The target was small ribosomal subunit protein bS20c.

Target sequence: MANNKSAKKRILITKRNNLQNRFYKSSVRTLTKRFLSDLETYKISQSNTDKDKLQNGLSSIYSLIDKGYKKNVYHKNTAARKKSKLAALLKAA

Starting minibinder: QKALAKRILKSLSPEEREQMKALGAGDDPEAILEAGGAAADRVLDYFDGEDDSEEALEETVKKMEFMRRIYKPVRAELLRQIAADQ

The two are predicted to dock like this:
């Protein structure tokens, strides 16, 4: 009770952290689903246009994962594993 | 994709439309859909240096709630398109 300003600040920090978690996780999930769908198209076409689309998508996903790690949304090992898996999928295609 | 941009624009207040434009989403429906991830990155970069003052935290929360309202329809449309491609 003695620190009303501190309590209000903690509520705002919790709100921000919840919004950040939801934003990063939802965005990574959606872009990853798009990447996997585009990957199947590229496996068939083998076109440079489809490969460029995948590389652009991968870059966007990497950026969000890295920022999520910086904001403590992802643990270090989880961030590295997610990035490595996507890169390996594109390389093998 | 023009239909997606029309639905997004109709769901926004005039203030929200201005903020979407300022974040570089543009007027082109395809650009809005492709810029969804880029717009998110720009918003997060904008807030990345925020201090922990009560005023900065309030502003950060307000802008993130606003971006979530804009970005949610873009993500839903991407998921719908992925399902239709299956």
């Amino acid at each position: 009770m003695a620190n009303n300003k501190s309590a209000k600040k903690r509520i705002l920090i919790t709100k921000r952290n919840n919004l950040q978690n939801r934003f990063y996780k939802s965005s990574v999930r959606t872009l990853t689903k798009r990447f996997l769908s585009d990957l199947e198209t590229y496996k068939i076409s083998q076109s440079n246009t489809d490969k460029d689309k995948l590389q652009n998508g991968l870059s966007s996903i990497y950026s969000l994962i890295d920022k999520g790690y910086k904001k403590n949304v992802y643990h270090k090992n989880t961030a590295a594993r997610k990035k490595s898996k996507l890169a390996a999928l594109l390389k093998a295609a | 994709q023009k239909a997606l941009a029309k639905r997004i624009l109709k769901s926004l207040s005039p203030e929200e439309r201005e903020q979407m434009k300022a974040l570089g989403a543009g007027d082109d429906p395809e650009a809005i859909l492709e810029a969804g991830g880029a717009a998110a990155d720009r918003v997060l970069d904008y807030f990345d240096g925020e201090d922990d003052s009560e005023e900065a935290l309030e502003e950060t929360v307000k802008k993130m709630e606003f971006m979530r309202r804009i970005y949610k329809p873009v993500r839903a449309e991407l998921l719908r398109q992925i399902a239709a491609d299956q």

All structures and outcomes here came from computation, and none was measured.

Round 1 tried L79S+Q81Y, and predicted affinity stood below that of the starting design, the first baseline. Binder L79 had rested against target T30 and K33, while Q81 only grazed target R34. The variant could not be placed reliably. Serine may have offered too little nonpolar surface, though neither mutation was tested alone.

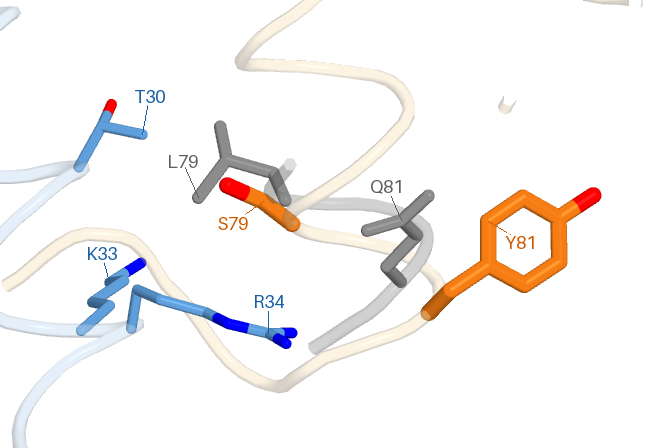
L79S+Q81Y overlaid on the earlier pose, with old side chains gray, new ones orange, and target T30, K33 and R34 blue. Throughout, dashed lines are the polar contacts of just the one model drawn; the text counts only contacts that most of the models share.

Round 2 logged D45Y+R68V, and modelled affinity worsened. Binder D45 had formed a salt bridge with target K67, whereas R68 sat near the like charge of target R22. No dependable pose emerged. Losing the bridge may have outweighed any relief from repulsion.

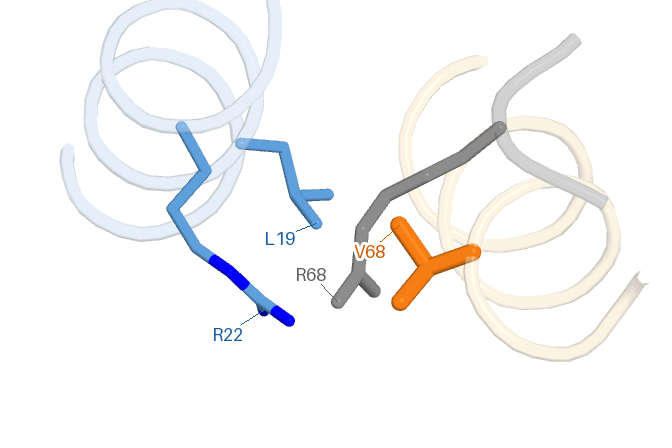
R68V beside target L19 and R22.

In round 3, incorporating A40W+L44F was predicted to reduce affinity. Both positions lay on binder helix 4, where A40 had met target F23 and L44 had met target F23 and Y24. The binding geometry became uncertain, perhaps because two larger rings crowded this aromatic patch.

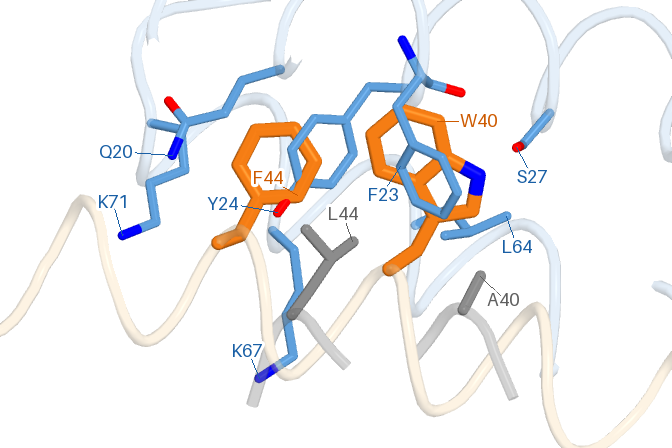
A40W+L44F overlaid on the earlier pose near target F23, Y24 and L64.

After E54R+R75Y in round 4, computed affinity fell short of the baseline. On binder helix 5, E54 had paired with target K8, and R75 had lain against target S26 and T30. The new contacts were unresolved, but reversing the charge opposite a lysine plausibly turned attraction into repulsion.

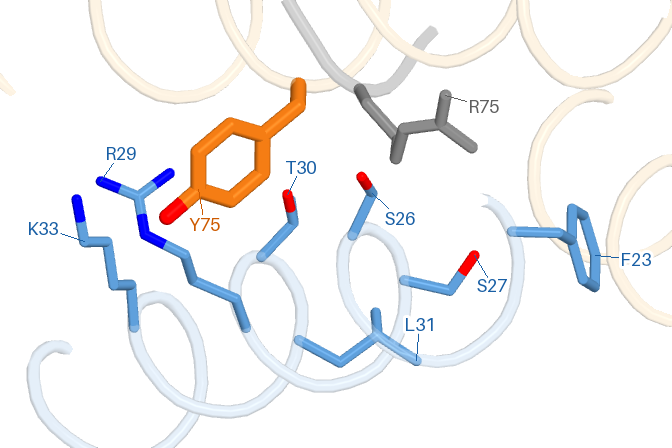
R75Y overlaid on the earlier pose near target S26, S27 and T30.

Round 5 brought M64I+L79F, and predicted affinity declined. Binder M64 had fitted against target L19 and Q20, and L79 against target T30 and K33. Both replacements were hydrophobic, yet no reliable complex resulted, suggesting that side-chain shape mattered at one or both sites.

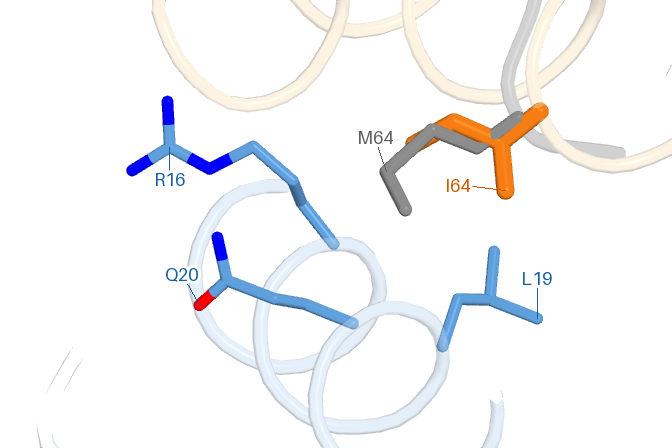
M64I beside target R16, L19 and Q20.

Introducing D41L+V61R+D85E in round 6 was expected to weaken binding. Binder D41 had hydrogen-bonded to target S63, V61 had nestled among target K15, R16 and L19, and D85 had paired with target R34. The variant's placement was uncertain. An arginine between two positive target residues was a likely liability, although its effect was not isolated.

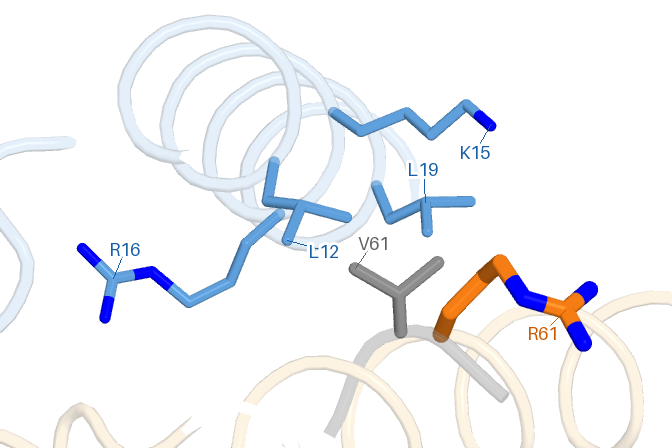
V61R overlaid on the earlier pose near target K15, R16 and L19.

With A35L+D41L+G49D in round 7, predicted affinity stood above the baseline. Binder position 41 traded its hydrogen bond to target S63 for packing against target S63 and L64. Binder L35 made no lasting contact, and D49 only brushed target R16. Elsewhere, binder A40 reached target L64, and R75 gained hydrogen bonds to target S26 and S27. Covering a nonpolar target residue with leucine was a plausible benefit, but the credit belonged to the set. All three mutations entered the new baseline.

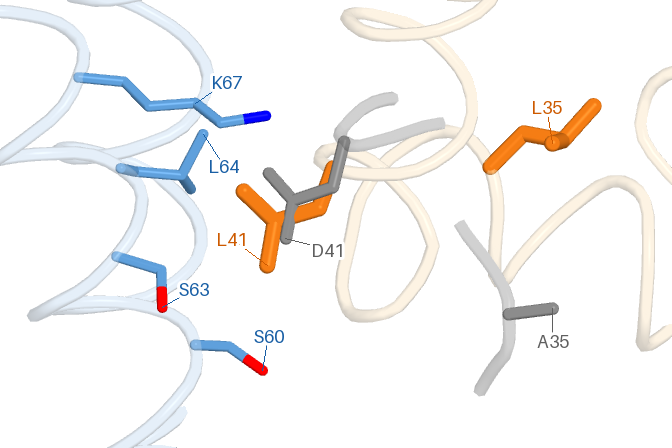
D41L and A35L, shown with target S60, S63, L64 and K67.

Round 8 logged E58P+E65A, and computed affinity worsened sharply. Binder E58 and E65 had formed salt bridges with target K8 and K15 while leaning on target L12 and L19, respectively. No trustworthy pose remained. Both negative charges were gone, and proline, which cannot donate a backbone hydrogen bond, may also have distorted helix 5.

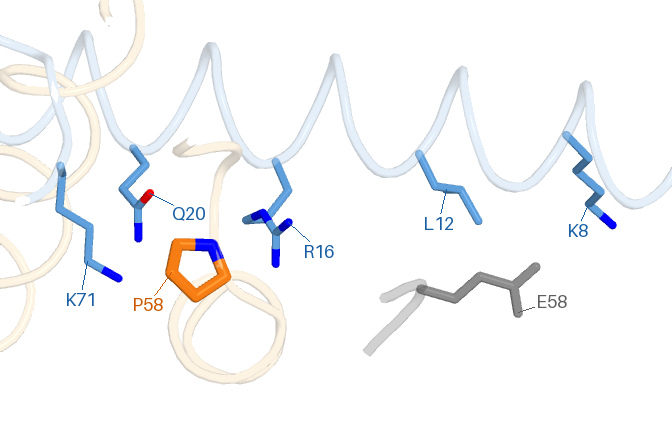
E58P overlaid on the earlier pose near target K8 and L12.

In round 9, adding G37E+E58W was predicted to lower affinity. Binder W58 kept the contact with target L12 but gave up the salt bridge to target K8. In a binder loop, E37 barely reached target R34. Despite some new packing elsewhere, the added bulk apparently did not repay the lost charge pair.

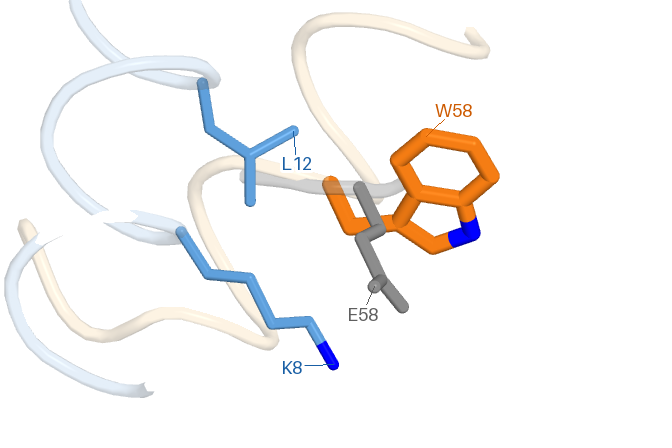
E58W beside target K8 and L12.

Modelled affinity after L41A+T60S+E65I in round 10 came in below the baseline. Binder A41 no longer covered target S63 and L64, and A40 also lost target L64. Binder I65 could not form the bridge to target K15 and only skimmed target L19, while position 60 stayed marginal. Thinner packing and the missing charge were both reasonable explanations.

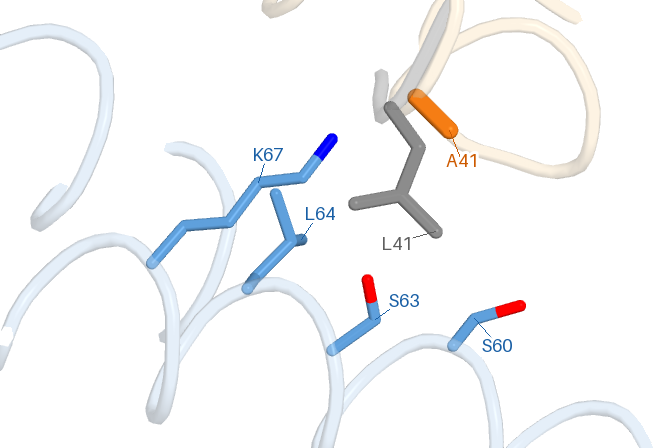
L41A beside target S63, L64 and K67.

Round 11 tested A40Y+L79K, and predicted affinity dropped steeply. Binder A40 had tucked against target F23 and L64, but tyrosine merely grazed target S27 and L31. Binder K79 lost leucine's packing against target T30 and K33, possibly repelled by the latter. Binder Y71 and R75 lost packing too, suggesting that the disturbance spread through the middle of the interface.

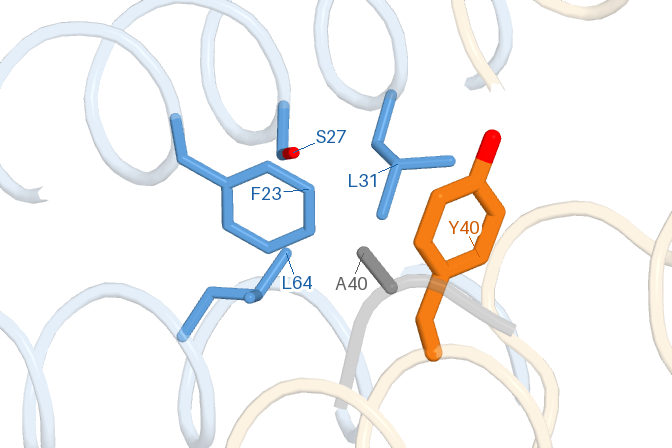
A40Y among target F23, S27, L31 and L64.

Incorporating L41E+E54D in round 12 was expected to reduce affinity. Binder E41 looked well connected, with a hydrogen bond to target S63, packing against target L64 and a salt bridge to target K67. However, binder A40 lost target L64, and the shorter D54 no longer reached target K8. That lost reach, or the cost of partly burying a carboxylate, may have outweighed the new polar contacts.

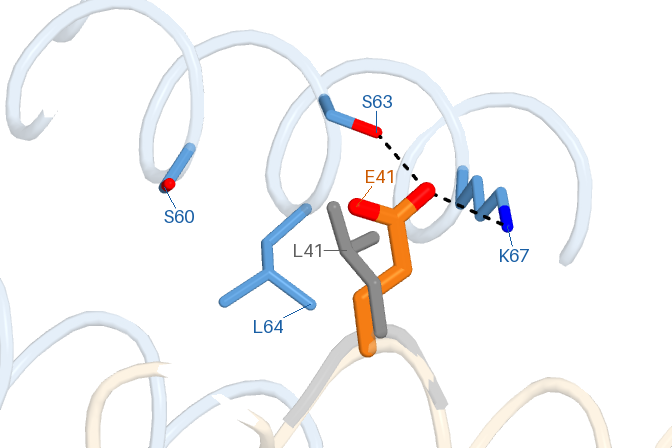
L41E beside target S63, L64 and K67.

Round 13 combined L57V+R68E+R75L, leaving computed affinity beneath the baseline. Binder E68 turned the like-charge encounter with target R22 into a salt bridge. But binder L75 could not keep arginine's hydrogen bonds to target S26 and S27, V57 exchanged contact with target K9 for target R16, and E58 lost its bridge to target K8. These losses could have masked a useful charge reversal.

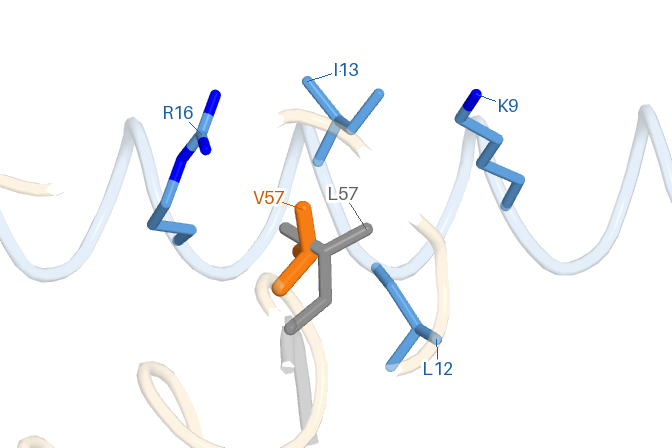
L57V among target K9, L12, I13 and R16.

Round 14 logged L44P+R75Y, and modelled affinity became far worse. Binder L44 had covered target F23 and Y24, and R75 had hydrogen-bonded to target S26 and S27. The variant had no convincing placement. Proline probably disrupted helix 4 at the aromatic patch, and tyrosine may have been a poor substitute for arginine's several hydrogen-bond donors.

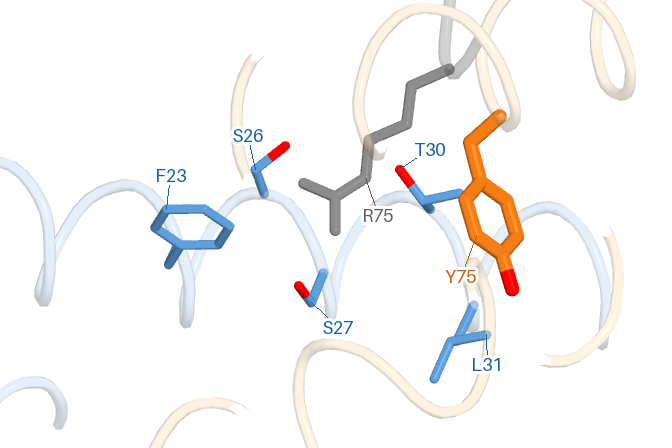
R75Y near target F23, S26, S27 and T30.

In round 15, incorporating D52E+R68E was predicted to boost affinity. Binder loop residue E52 preserved the backbone hydrogen bond to target K9 and the salt bridge to target R16. Binder E68 again paired with target R22, and this time R75 kept its hydrogen bonds, while its packing shifted from target S26 to T30. Replacing repulsion with attraction was the likeliest explanation, though a contribution from D52E could not be excluded. Both mutations joined the baseline.

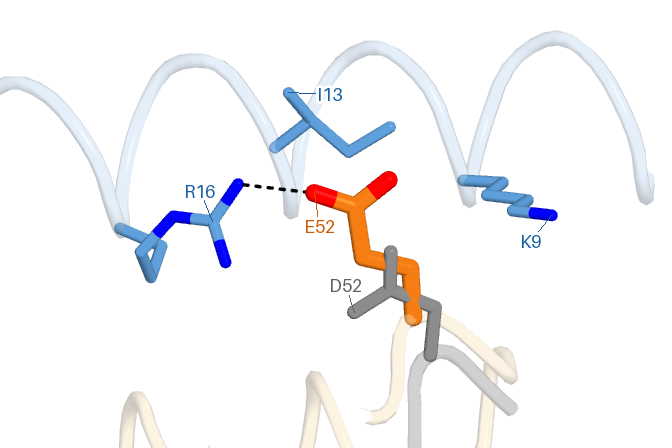
D52E beside target K9, I13 and R16.

After F47W+I82R in round 16, predicted affinity stood far below the baseline. Binder W47 still met target F23, but R82 lost the contacts isoleucine had made with target K33 and R34, plausibly through charge repulsion. New polar contacts appeared elsewhere, including a bridge from binder E34 to target R34. Meanwhile, binder Y71 lost target F23 and R75 lost its hydrogen bond to target S27, consistent with a shifted pose.

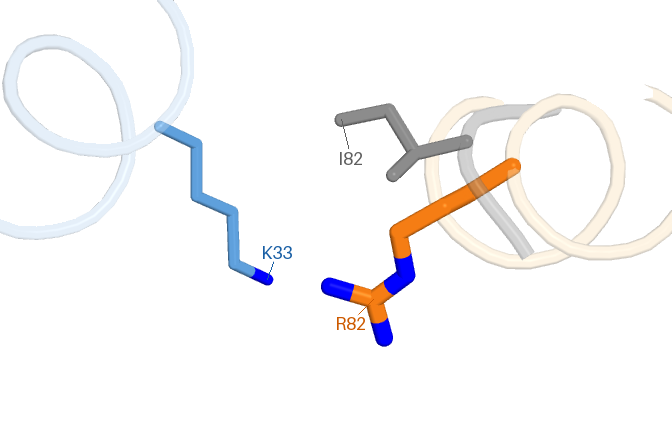
I82R with target K33, the earlier binder overlaid on the new pose.

Round 17 brought R69K+V74I, and computed affinity improved. Neither position on binder helix 5 made steady contact with the target before or after, so the contacts did not explain the gain. Both conservative mutations were carried into the baseline.

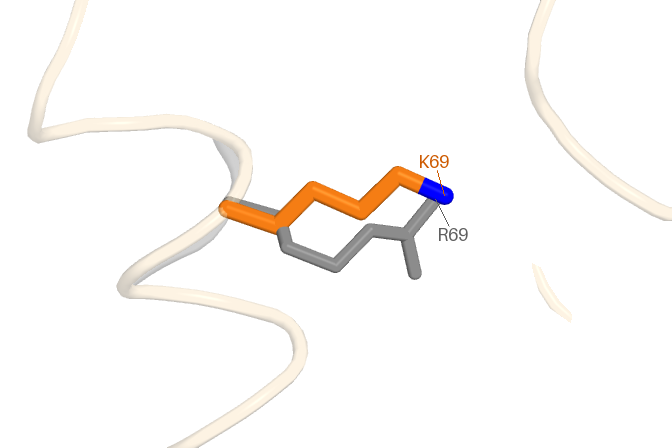
R69K, with no target residue near enough to be drawn.

Introducing E52L+R75E in round 18 was expected to reduce affinity greatly. Binder L52 retained the backbone hydrogen bond to target K9 but lost the bridge to target R16. Binder E75 hydrogen-bonded to target S26 and T30, letting go of target S27. Around target F23, binder V43 and F47 gave way to binder M67 and E68. The lost charge pair and rearranged packing probably cost more than a new bridge from binder D45 to target K67 returned.

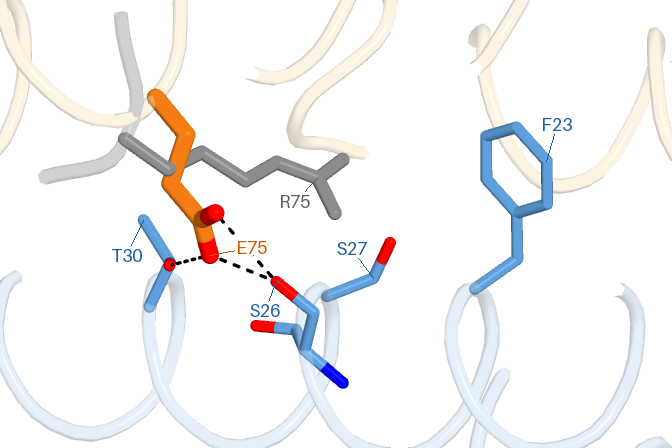
R75E near target F23, S26, S27 and T30.

The best design came from round 17 and carried A35L+D41L+G49D+D52E+R68E+R69K+V74I. Its predicted affinity was far better than that of the start, and its interface was modelled with confidence.

Final sequence: QKALAKRILKSLSPEEREQMKALGAGDDPEAILELGGAAALRVLDYFDDEDESEEALEETVKKMEFMEKIYKPIRAELLRQIAADQ

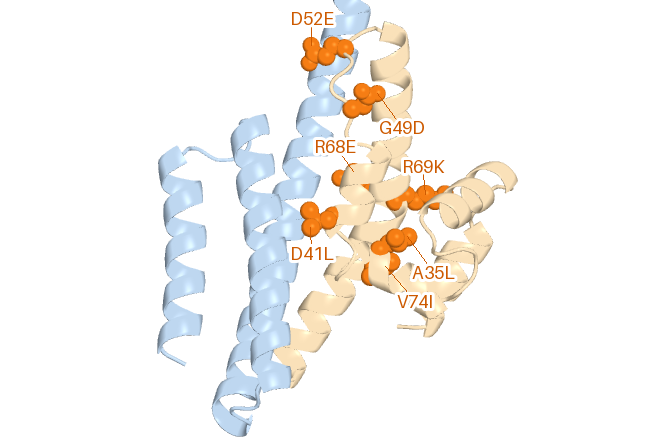
The whole final complex, with the target pale blue, the binder pale orange and side chains that differ from the start as orange spheres.

Overall, the predictions favored a nonpolar core bordered by acidic side chains. Binder V43, L44, F47 and Y71 surrounded target F23, and L41 covered target S63, L64 and K67. Along helix 5, binder L57, V61 and M64 lay against the target stretch from K9 to Q20, while L79 and I82 met the target's K33 and R34 region. Binder R75 supplied hydrogen bonds to target S26 and S27, and every variant replacing it fared worse, always alongside other mutations.

The target's positive charges were best matched by carboxylates with enough reach: binder E54 and E58 for target K8, E65 for target K15, E52 for target R16, E68 for target R22, and D48 and E50 for target K71. With the caveat that mutations were always judged in groups, the predictions disfavored positive residues at binder positions 54, 61, 68, 79 and 82, large rings at 40, shortening or removing the paired glutamates, and proline in either interface helix.